Researcher: The surface this binder covers is mostly beta strand, bordered by loops, with exposed aromatic rings beside acidic side chains. It belongs to a bacterial DUF6984 domain-containing protein, and the binder is a helical minibinder of 72 residues.

Target: MELNRKPTNQEVKLITLLLDKSGLSFPDDWYKKLLVCQINDGEMRSLHLFPEGKIIENRSFGEQISEYQFKDSDGVDVIVSLNIDDNGELFELDIWKTNFEKLIQLPD

Starting binder: QSLDEALKRFIELLKELIEEYADDEEFLKELFEELEELWKVVEKDEEVSEEVKEEFIRLMKDLRQILRYKFQ

This is the structural model for those sequences.
Amino acid sequence: MELNRKPTNQEVKLITLLLDKSGLSFPDDWYKKLLVCQINDGEMRSLHLFPEGKIIENRSFGEQISEYQFKDSDGVDVIVSLNIDDNGELFELDIWKTNFEKLIQLPD
Amino acid sequence: QSLDEALKRFIELLKELIEEYADDEEFLKELFEELEELWKVVEKDEEVSEEVKEEFIRLMKDLRQILRYKFQ
Repeated sequence: MELNRKPTNQEVKLITLLLDKSGLSFPDDWYKKLLVCQINDGEMRSLHLFPEGKIIENRSFGEQISEYQFKDSDGVDVIVSLNIDDNGELFELDIWKTNFEKLIQLPD
Repeated sequence: QSLDEALKRFIELLKELIEEYADDEEFLKELFEELEELWKVVEKDEEVSEEVKEEFIRLMKDLRQILRYKFQ
């Protein structure tokens, strides 16, 4: 299990894009206390999201609120989903490279 | 019958199969692994339309979400 950390600028930008696509309102400072942990899923760079710095176990998936598709550096399509838990809080950023290989680079 | 039409019918059968085995995590995991291998062939096939390729990927995305969140 990786240690929980602050998201990188690239990760914040990607989550911001997905929040904007969702049309839902989140606090302006959602990113300031957010902690993330990389999910061990074949190095696709998916993240567990822990809003307000709270590491809460046994959270349940609620729903996907937005989706974004981009091409990795090798030209392969990648589908990114932003998911909230059943309480409406940021839950996971799911990154799926469609050839099932490691993600090379997050979008700028 | 074209390859495109055959794949569309196969995708519909897969949807029915996923519903039938919706509570069988091991079956769905094995199915997803087989679809991964099939996608490597379908993706590169020039006779398969982009519409059908998109349908295939959407099916896999839906199955991935089931496997990731339903059985936790």

Modeller: The binder's helix 3 lies across the strands, while helix 2 meets a loop. All structures and outcomes here are computed from a model's assessment of the predicted interface, and none is measured. Each design is made from, and compared with, the best so far, called the reference.

Researcher: What does K61Y do? In helix 3, Lys61 hydrogen-bonds to the target's Gln64 and Ser81 and lies against its Ile79 and Trp96.

Modeller: The substitution is predicted to be neutral and is not kept. Tyrosine has the same partners, its ring and hydroxyl apparently standing in for lysine's carbon chain and polar tip.

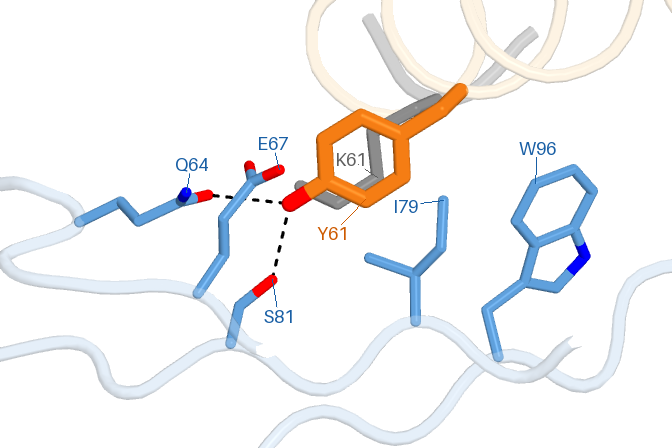
K61Y, with the old side chain gray, the new one orange, and target Gln64, Ile79, Ser81 and Trp96 blue. In every panel, a dashed line is a polar contact in that particular model; the text follows the consensus of the predictions, so the two can differ.

Researcher: And Y69M? Near the end of helix 3, Tyr69 rests on target Phe61, Phe91 and Glu92 and hydrogen-bonds to Asn83 and Glu92.

Modeller: It is predicted to diminish binding. Methionine touches only target Phe61, and the missing hydrogen bonds and narrower packing are the likely cost.

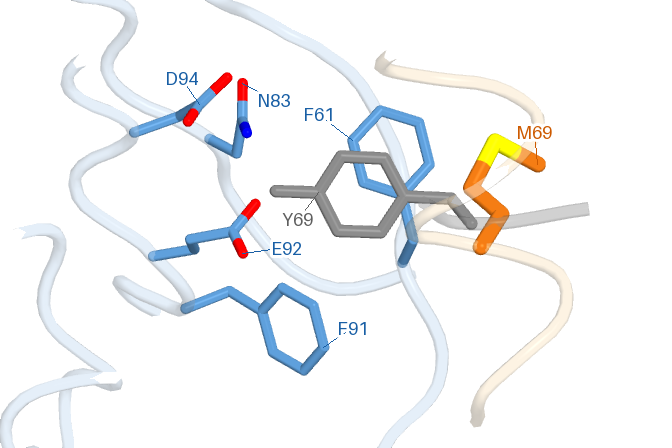
Y69M beside target Phe61, Asn83, Phe91 and Glu92.

Researcher: The neighbouring Arg68 forms salt bridges with target Asp41, Glu92 and Asp94. What happens with R68Y?

Modeller: A large predicted loss. The binder can't be placed reliably, so tyrosine's contacts are unknown. Presumably this acidic cluster needs a positive partner, which a neutral ring cannot be.

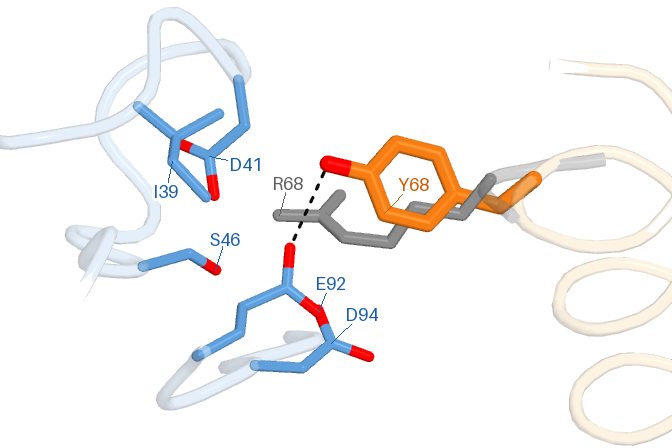
R68Y with target Asp41, Glu92 and Asp94.

Researcher: Y69L puts a branched side chain where tyrosine meets the target's Phe61, Phe91, Asn83 and Glu92. How does it fare?

Modeller: The modelled interaction gets weaker. Leucine reaches both phenylalanines but cannot hydrogen-bond to Asn83 or Glu92, suggesting that hydrophobic contact alone falls short here.

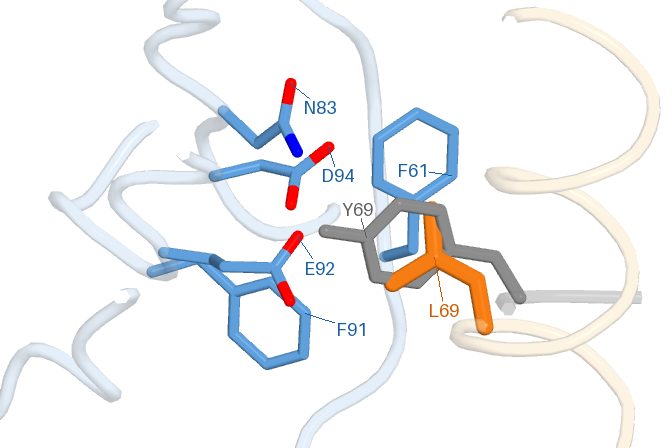
Y69L among target Phe61, Asn83, Phe91 and Glu92.

Researcher: What about Y69R, which brings a positive charge to where the hydroxyl bonds with target Asn83 and Glu92?

Modeller: That is predicted to destabilize the complex. Arginine stays against target Phe61 and forms a salt bridge with Glu92, but loses Asn83 and Phe91. An exposed charge pair competes with water and may not repay the loss of tyrosine's fit.

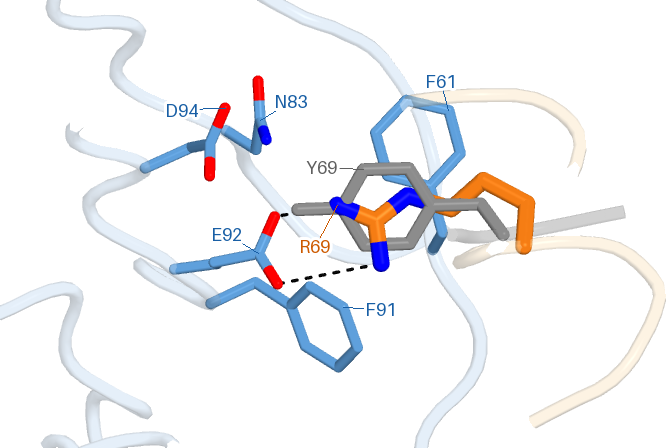
Y69R near target Phe61, Asn83 and Glu92.

Researcher: Y69N replaces the same ring, which lies on target Phe61 and Phe91, with a small amide. What follows?

Modeller: Predicted binding is about unchanged, and the reference keeps tyrosine. Asparagine touches target Phe61 and hydrogen-bonds to Glu92. An uncharged hydrogen-bond donor may therefore count for more than bulk.

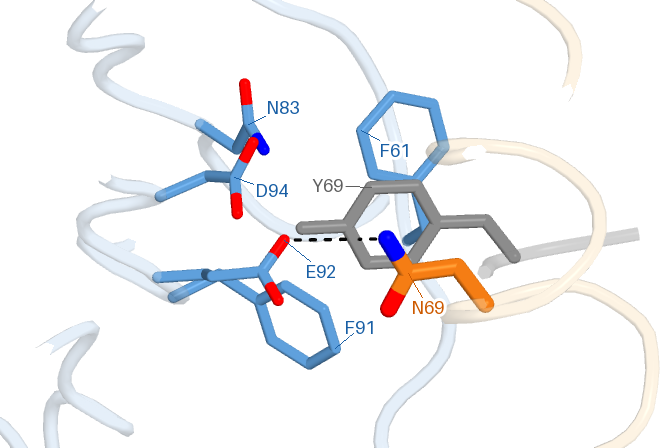
Y69N with target Phe61, Phe91 and Glu92.

Researcher: And Y69K, with a flexible amine in place of the group bonded to target Asn83 and Glu92?

Modeller: This design is predicted to be deleterious. Lysine retains only target Phe61. Despite its charge it does not pair with Glu92, so it seems to offer nothing for the lost bonds.

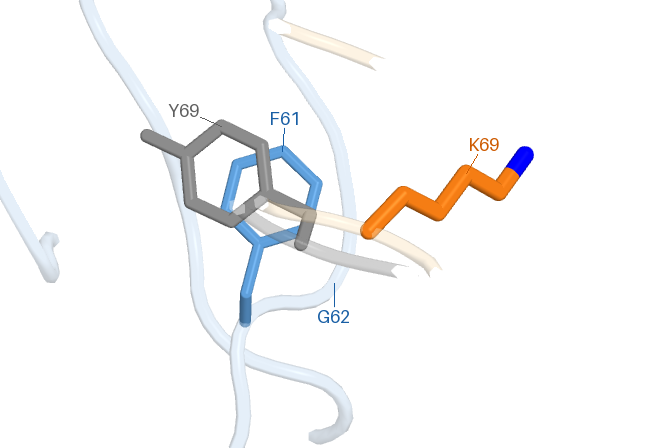
Y69K by target Phe61 and Gly62, with the old binder laid onto the new pose.

Researcher: In the middle of helix 3, Met60 sits against target Trp96 and Phe100. What does M60Q change?

Modeller: The modelled interaction stays about as strong, and methionine remains. Glutamine still lies on Trp96 but leaves Phe100, which suggests that this particular contact with Phe100 is dispensable.

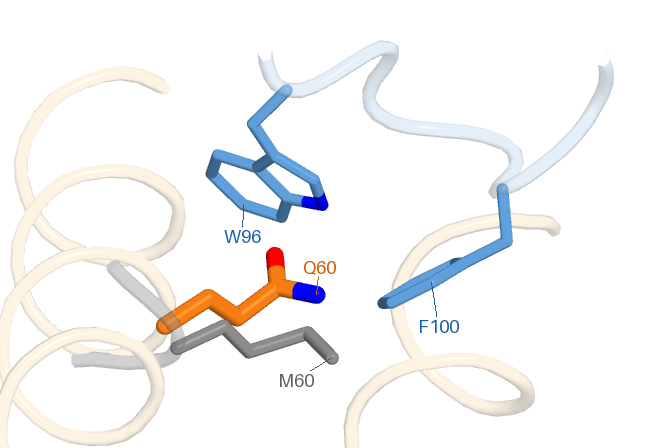
M60Q next to target Trp96 and Phe100.

Researcher: K61L returns to the lysine that spans target Gln64, Ser81, Ile79 and Trp96. How does leucine do?

Modeller: It gives a predicted loss. Of those partners only Trp96 remains. Since tyrosine is tolerated, the position probably depends on reach and a hydrogen-bonding tip more than on charge.

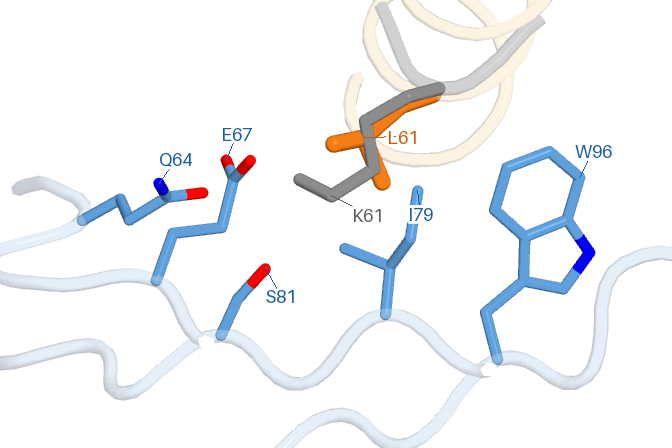
K61L with target Gln64, Ile79, Ser81 and Trp96.

Researcher: Glu54, earlier in helix 3, has no consistent contact with the target. What about E54Q?

Modeller: It is predicted to boost binding, and this design becomes the reference. Gln54 hydrogen-bonds to target Gln69, and removing a negative charge plausibly eases the approach to target Asp77. Binder Ile57 now rests on Asp77 and leaves Trp96, while binder Glu50 also comes near Asp77. Farther along, binder Arg68 gives up its salt bridge to target Asp41.

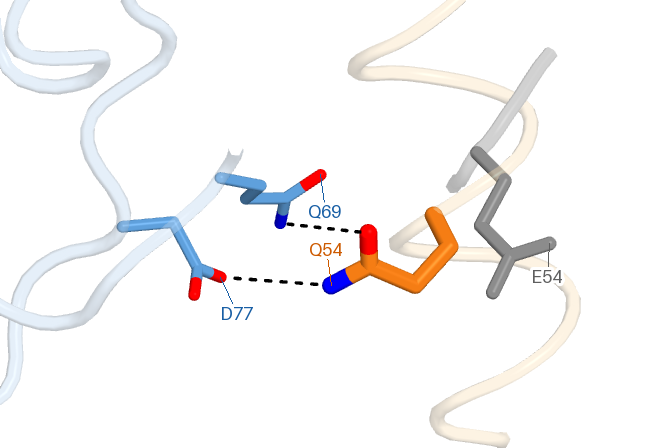
E54Q beside target Gln69 and Asp77.

Researcher: With E54Q carried forward, binder Arg64 forms a salt bridge with target Asp94 and lies on Trp96. What does R64S do?

Modeller: The modelled interaction gets much weaker. Serine makes no lasting contact with the target. Arginine can lay its flat group against a ring while pairing with an acid, and serine is probably too short to engage either.

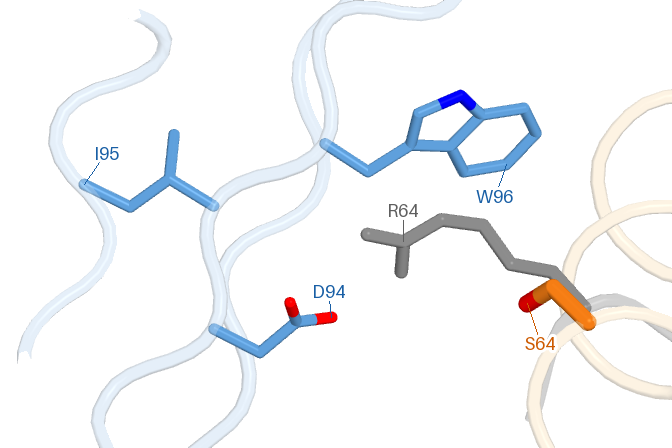
R64S with target Asp94, Ile95 and Trp96.

Researcher: In this reference, Tyr69 touches target Phe61 and Glu92 and still bonds to Asn83 and Glu92. How does Y69D compare?

Modeller: It is predicted to destabilize the complex severely. Aspartate touches target Phe61 and hydrogen-bonds to its backbone, but the bonds to Asn83 and Glu92 disappear, as does the one from binder Gln54 to target Gln69. The similarly sized asparagine is tolerated in the starting design, so repulsion from Glu92 is a likely cause.

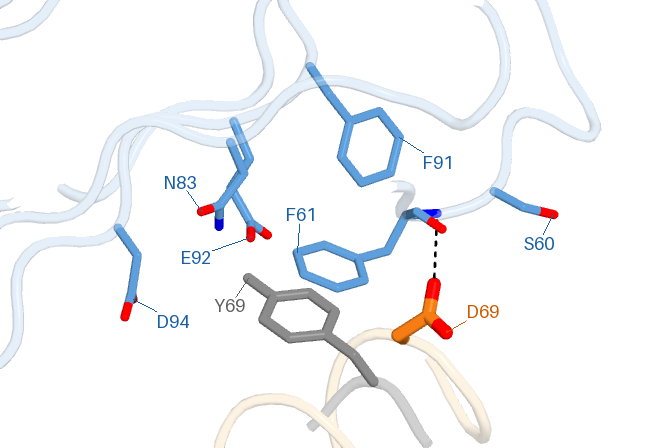
Y69D among target Phe61, Asn83, Glu92 and Asp94.

Researcher: Binder Glu50 sits close to target Asp77, and both are negative. What is the call on E50H?

Modeller: A predicted loss. Histidine finds no regular partner, and binder Ile57 loses its contact with Asp77. Relieving the repulsion might be expected to help, so the contacts explain this only in part.

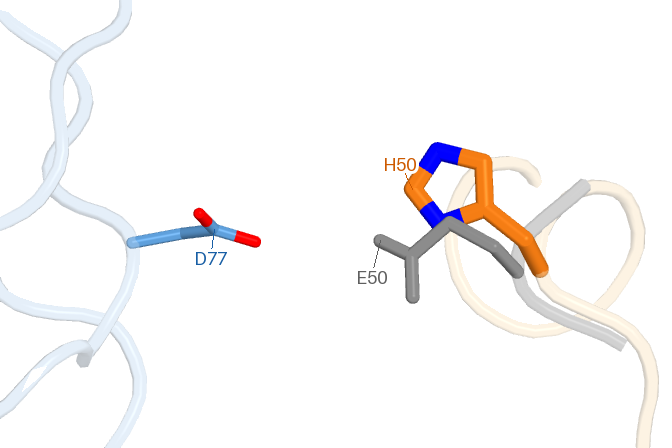
E50H near target Asp77.

Researcher: What does Y69L do alongside Gln54, again replacing the tyrosine bonded to target Asn83 and Glu92?

Modeller: Here it is predicted to diminish binding sharply. Leucine touches only target Phe61, without the Phe91 contact it makes in the earlier design. That may be why losing the hydrogen bonds costs more this time.

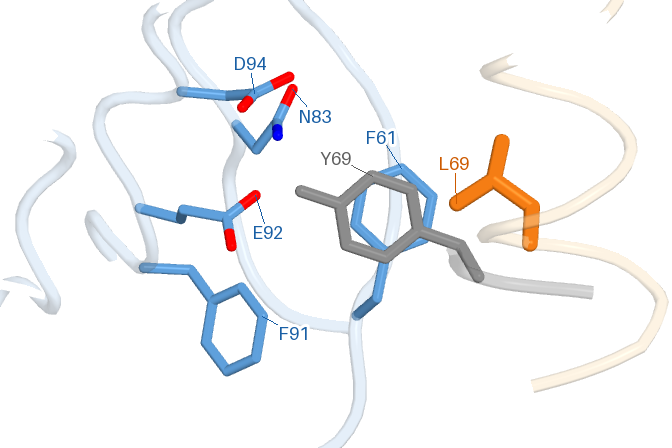
Y69L in the Gln54 design, with target Phe61, Asn83, Phe91 and Glu92.

Researcher: Over on helix 2, Phe32 leans on Phe100 in a target loop. And F32Y?

Modeller: The substitution is predicted to be deleterious. Tyrosine still meets Phe100, while binder Ile57 shifts from target Asp77 to Trp96. The added hydroxyl may alter how the helices sit, but the contacts give no clear reason.

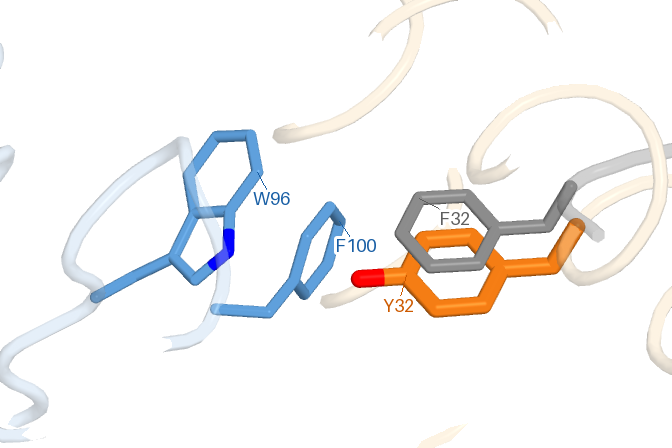
F32Y with target Trp96 and Phe100.

Researcher: Gln65 in helix 3 only grazes target Phe61 and Gln64. What comes of Q65T?

Modeller: The modelled interaction weakens. Threonine just brushes Phe61, too small a difference to explain much. Its branching next to the backbone suits a helix less well, which may contribute.

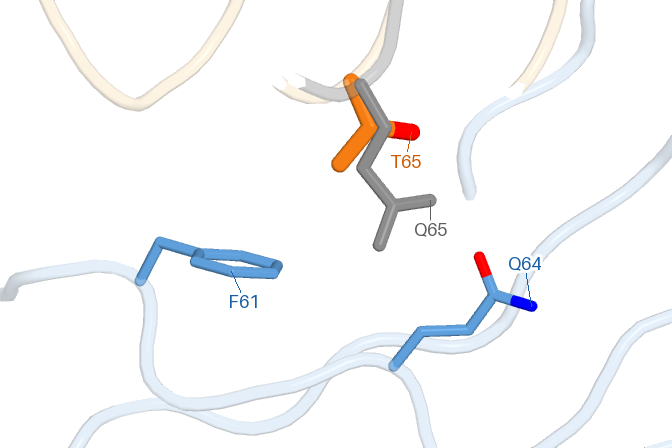
Q65T beside target Phe61 and Gln64.

Researcher: Binder Arg58 forms a salt bridge with target Glu67. How does R58P fare?

Modeller: It is predicted to destabilize the complex. Proline has no stable target contact, and nearby, binder Gln54 and Ile57 let go of target Gln69 and Asp77, respectively. Besides removing the charge pair, proline probably distorts helix 3, since it cannot donate a backbone hydrogen bond.

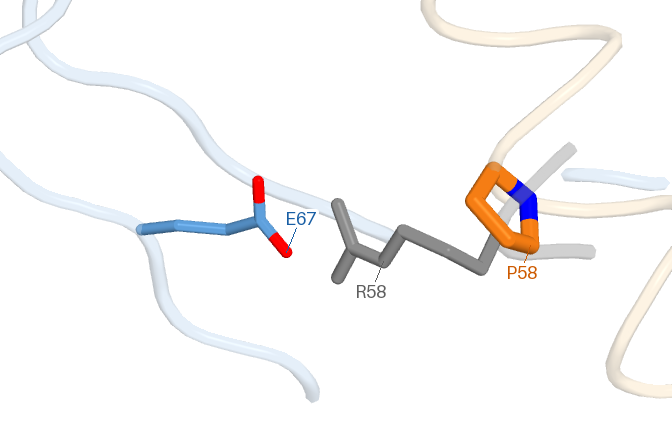
R58P with target Glu67.

Researcher: Binder Ile57 nestles against target Asp77 and Ile79. What about I57F?

Modeller: The predicted loss is large. No dependable bound arrangement emerges, so the ring's contacts can't be described. One plausible reading is that phenylalanine is too bulky for the space between helix and strands.

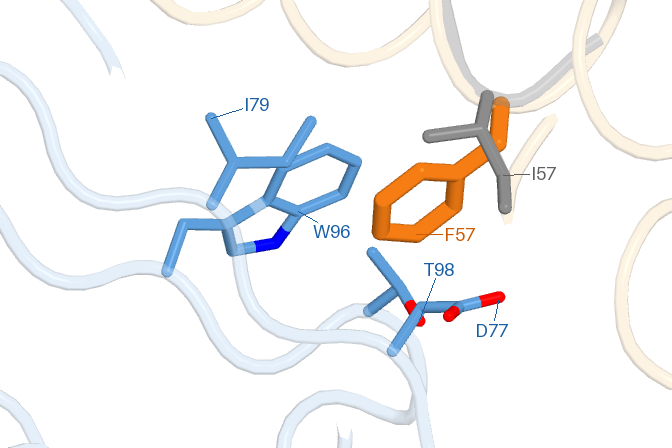
I57F laid onto the earlier design's pose, with target Asp77, Ile79, Trp96 and Thr98.

Researcher: Glu36 in helix 2 lies against target Phe100. What does reversing its charge with E36K do?

Modeller: That is predicted to be beneficial, and the substitution is kept. Lysine lies against the same ring, so the contacts alone don't account for it. Its carbon chain and positive tip may suit an aromatic face better, and the charge may complement this generally acidic site.

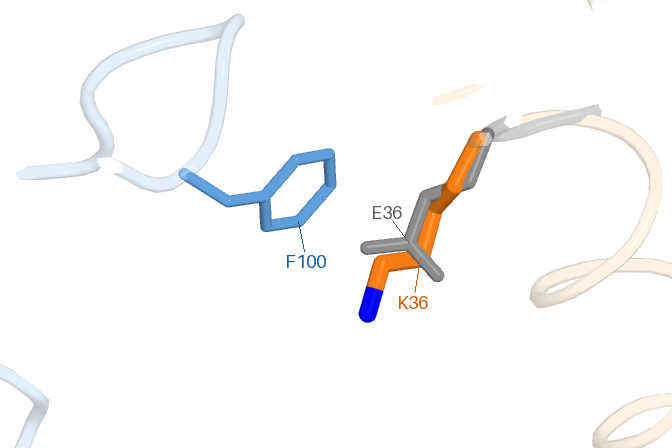
E36K next to target Phe100.

Researcher: Which design is best overall?

Modeller: E54Q/E36K, with a large predicted gain over the start and a confidently modelled interface. In it, Gln54 hydrogen-bonds to target Asp77 as well as Gln69.

Final binder: QSLDEALKRFIELLKELIEEYADDEEFLKELFEELKELWKVVEKDEEVSEEVKQEFIRLMKDLRQILRYKFQ

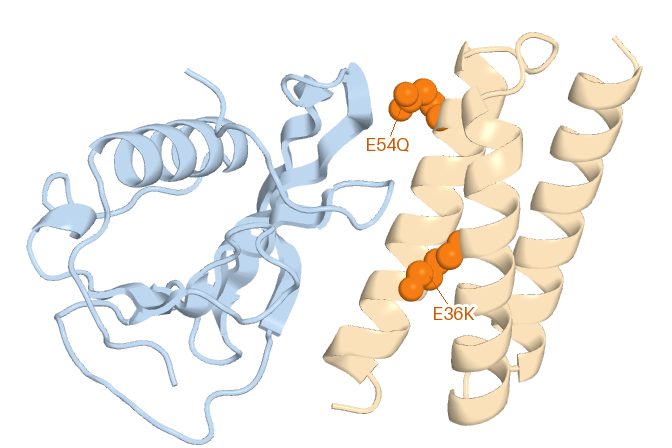
The final complex, with the target pale blue, the binder pale orange, and the E54Q/E36K side chains as orange spheres.

Researcher: So what does this target want from a binder?

Modeller: The predictions favor a helix that presents Arg64 and Arg68 to the target's acidic patch at Glu92 and Asp94, with Arg64 also covering target Trp96. Binder position 69 does best with an uncharged donor that bonds to target Glu92 while touching Phe61: tyrosine, or asparagine in the starting design. Position 61 suits a long side chain with a polar tip, lysine or tyrosine, and position 57 prefers isoleucine to a bulky ring.

Around that core, they favor neutral Gln54 near target Gln69 and Asp77, Arg58 opposite target Glu67, and Phe32 and Lys36 against target Phe100. They argue against removing the central arginines, putting purely hydrophobic side chains at 61 or 69, placing a charge at 69, especially a negative one, or introducing poor helix formers into helix 3. Both predicted gains replace a binder glutamate, but replacing Glu50 with histidine gives a predicted loss, so removing negative charge is favored only at particular positions.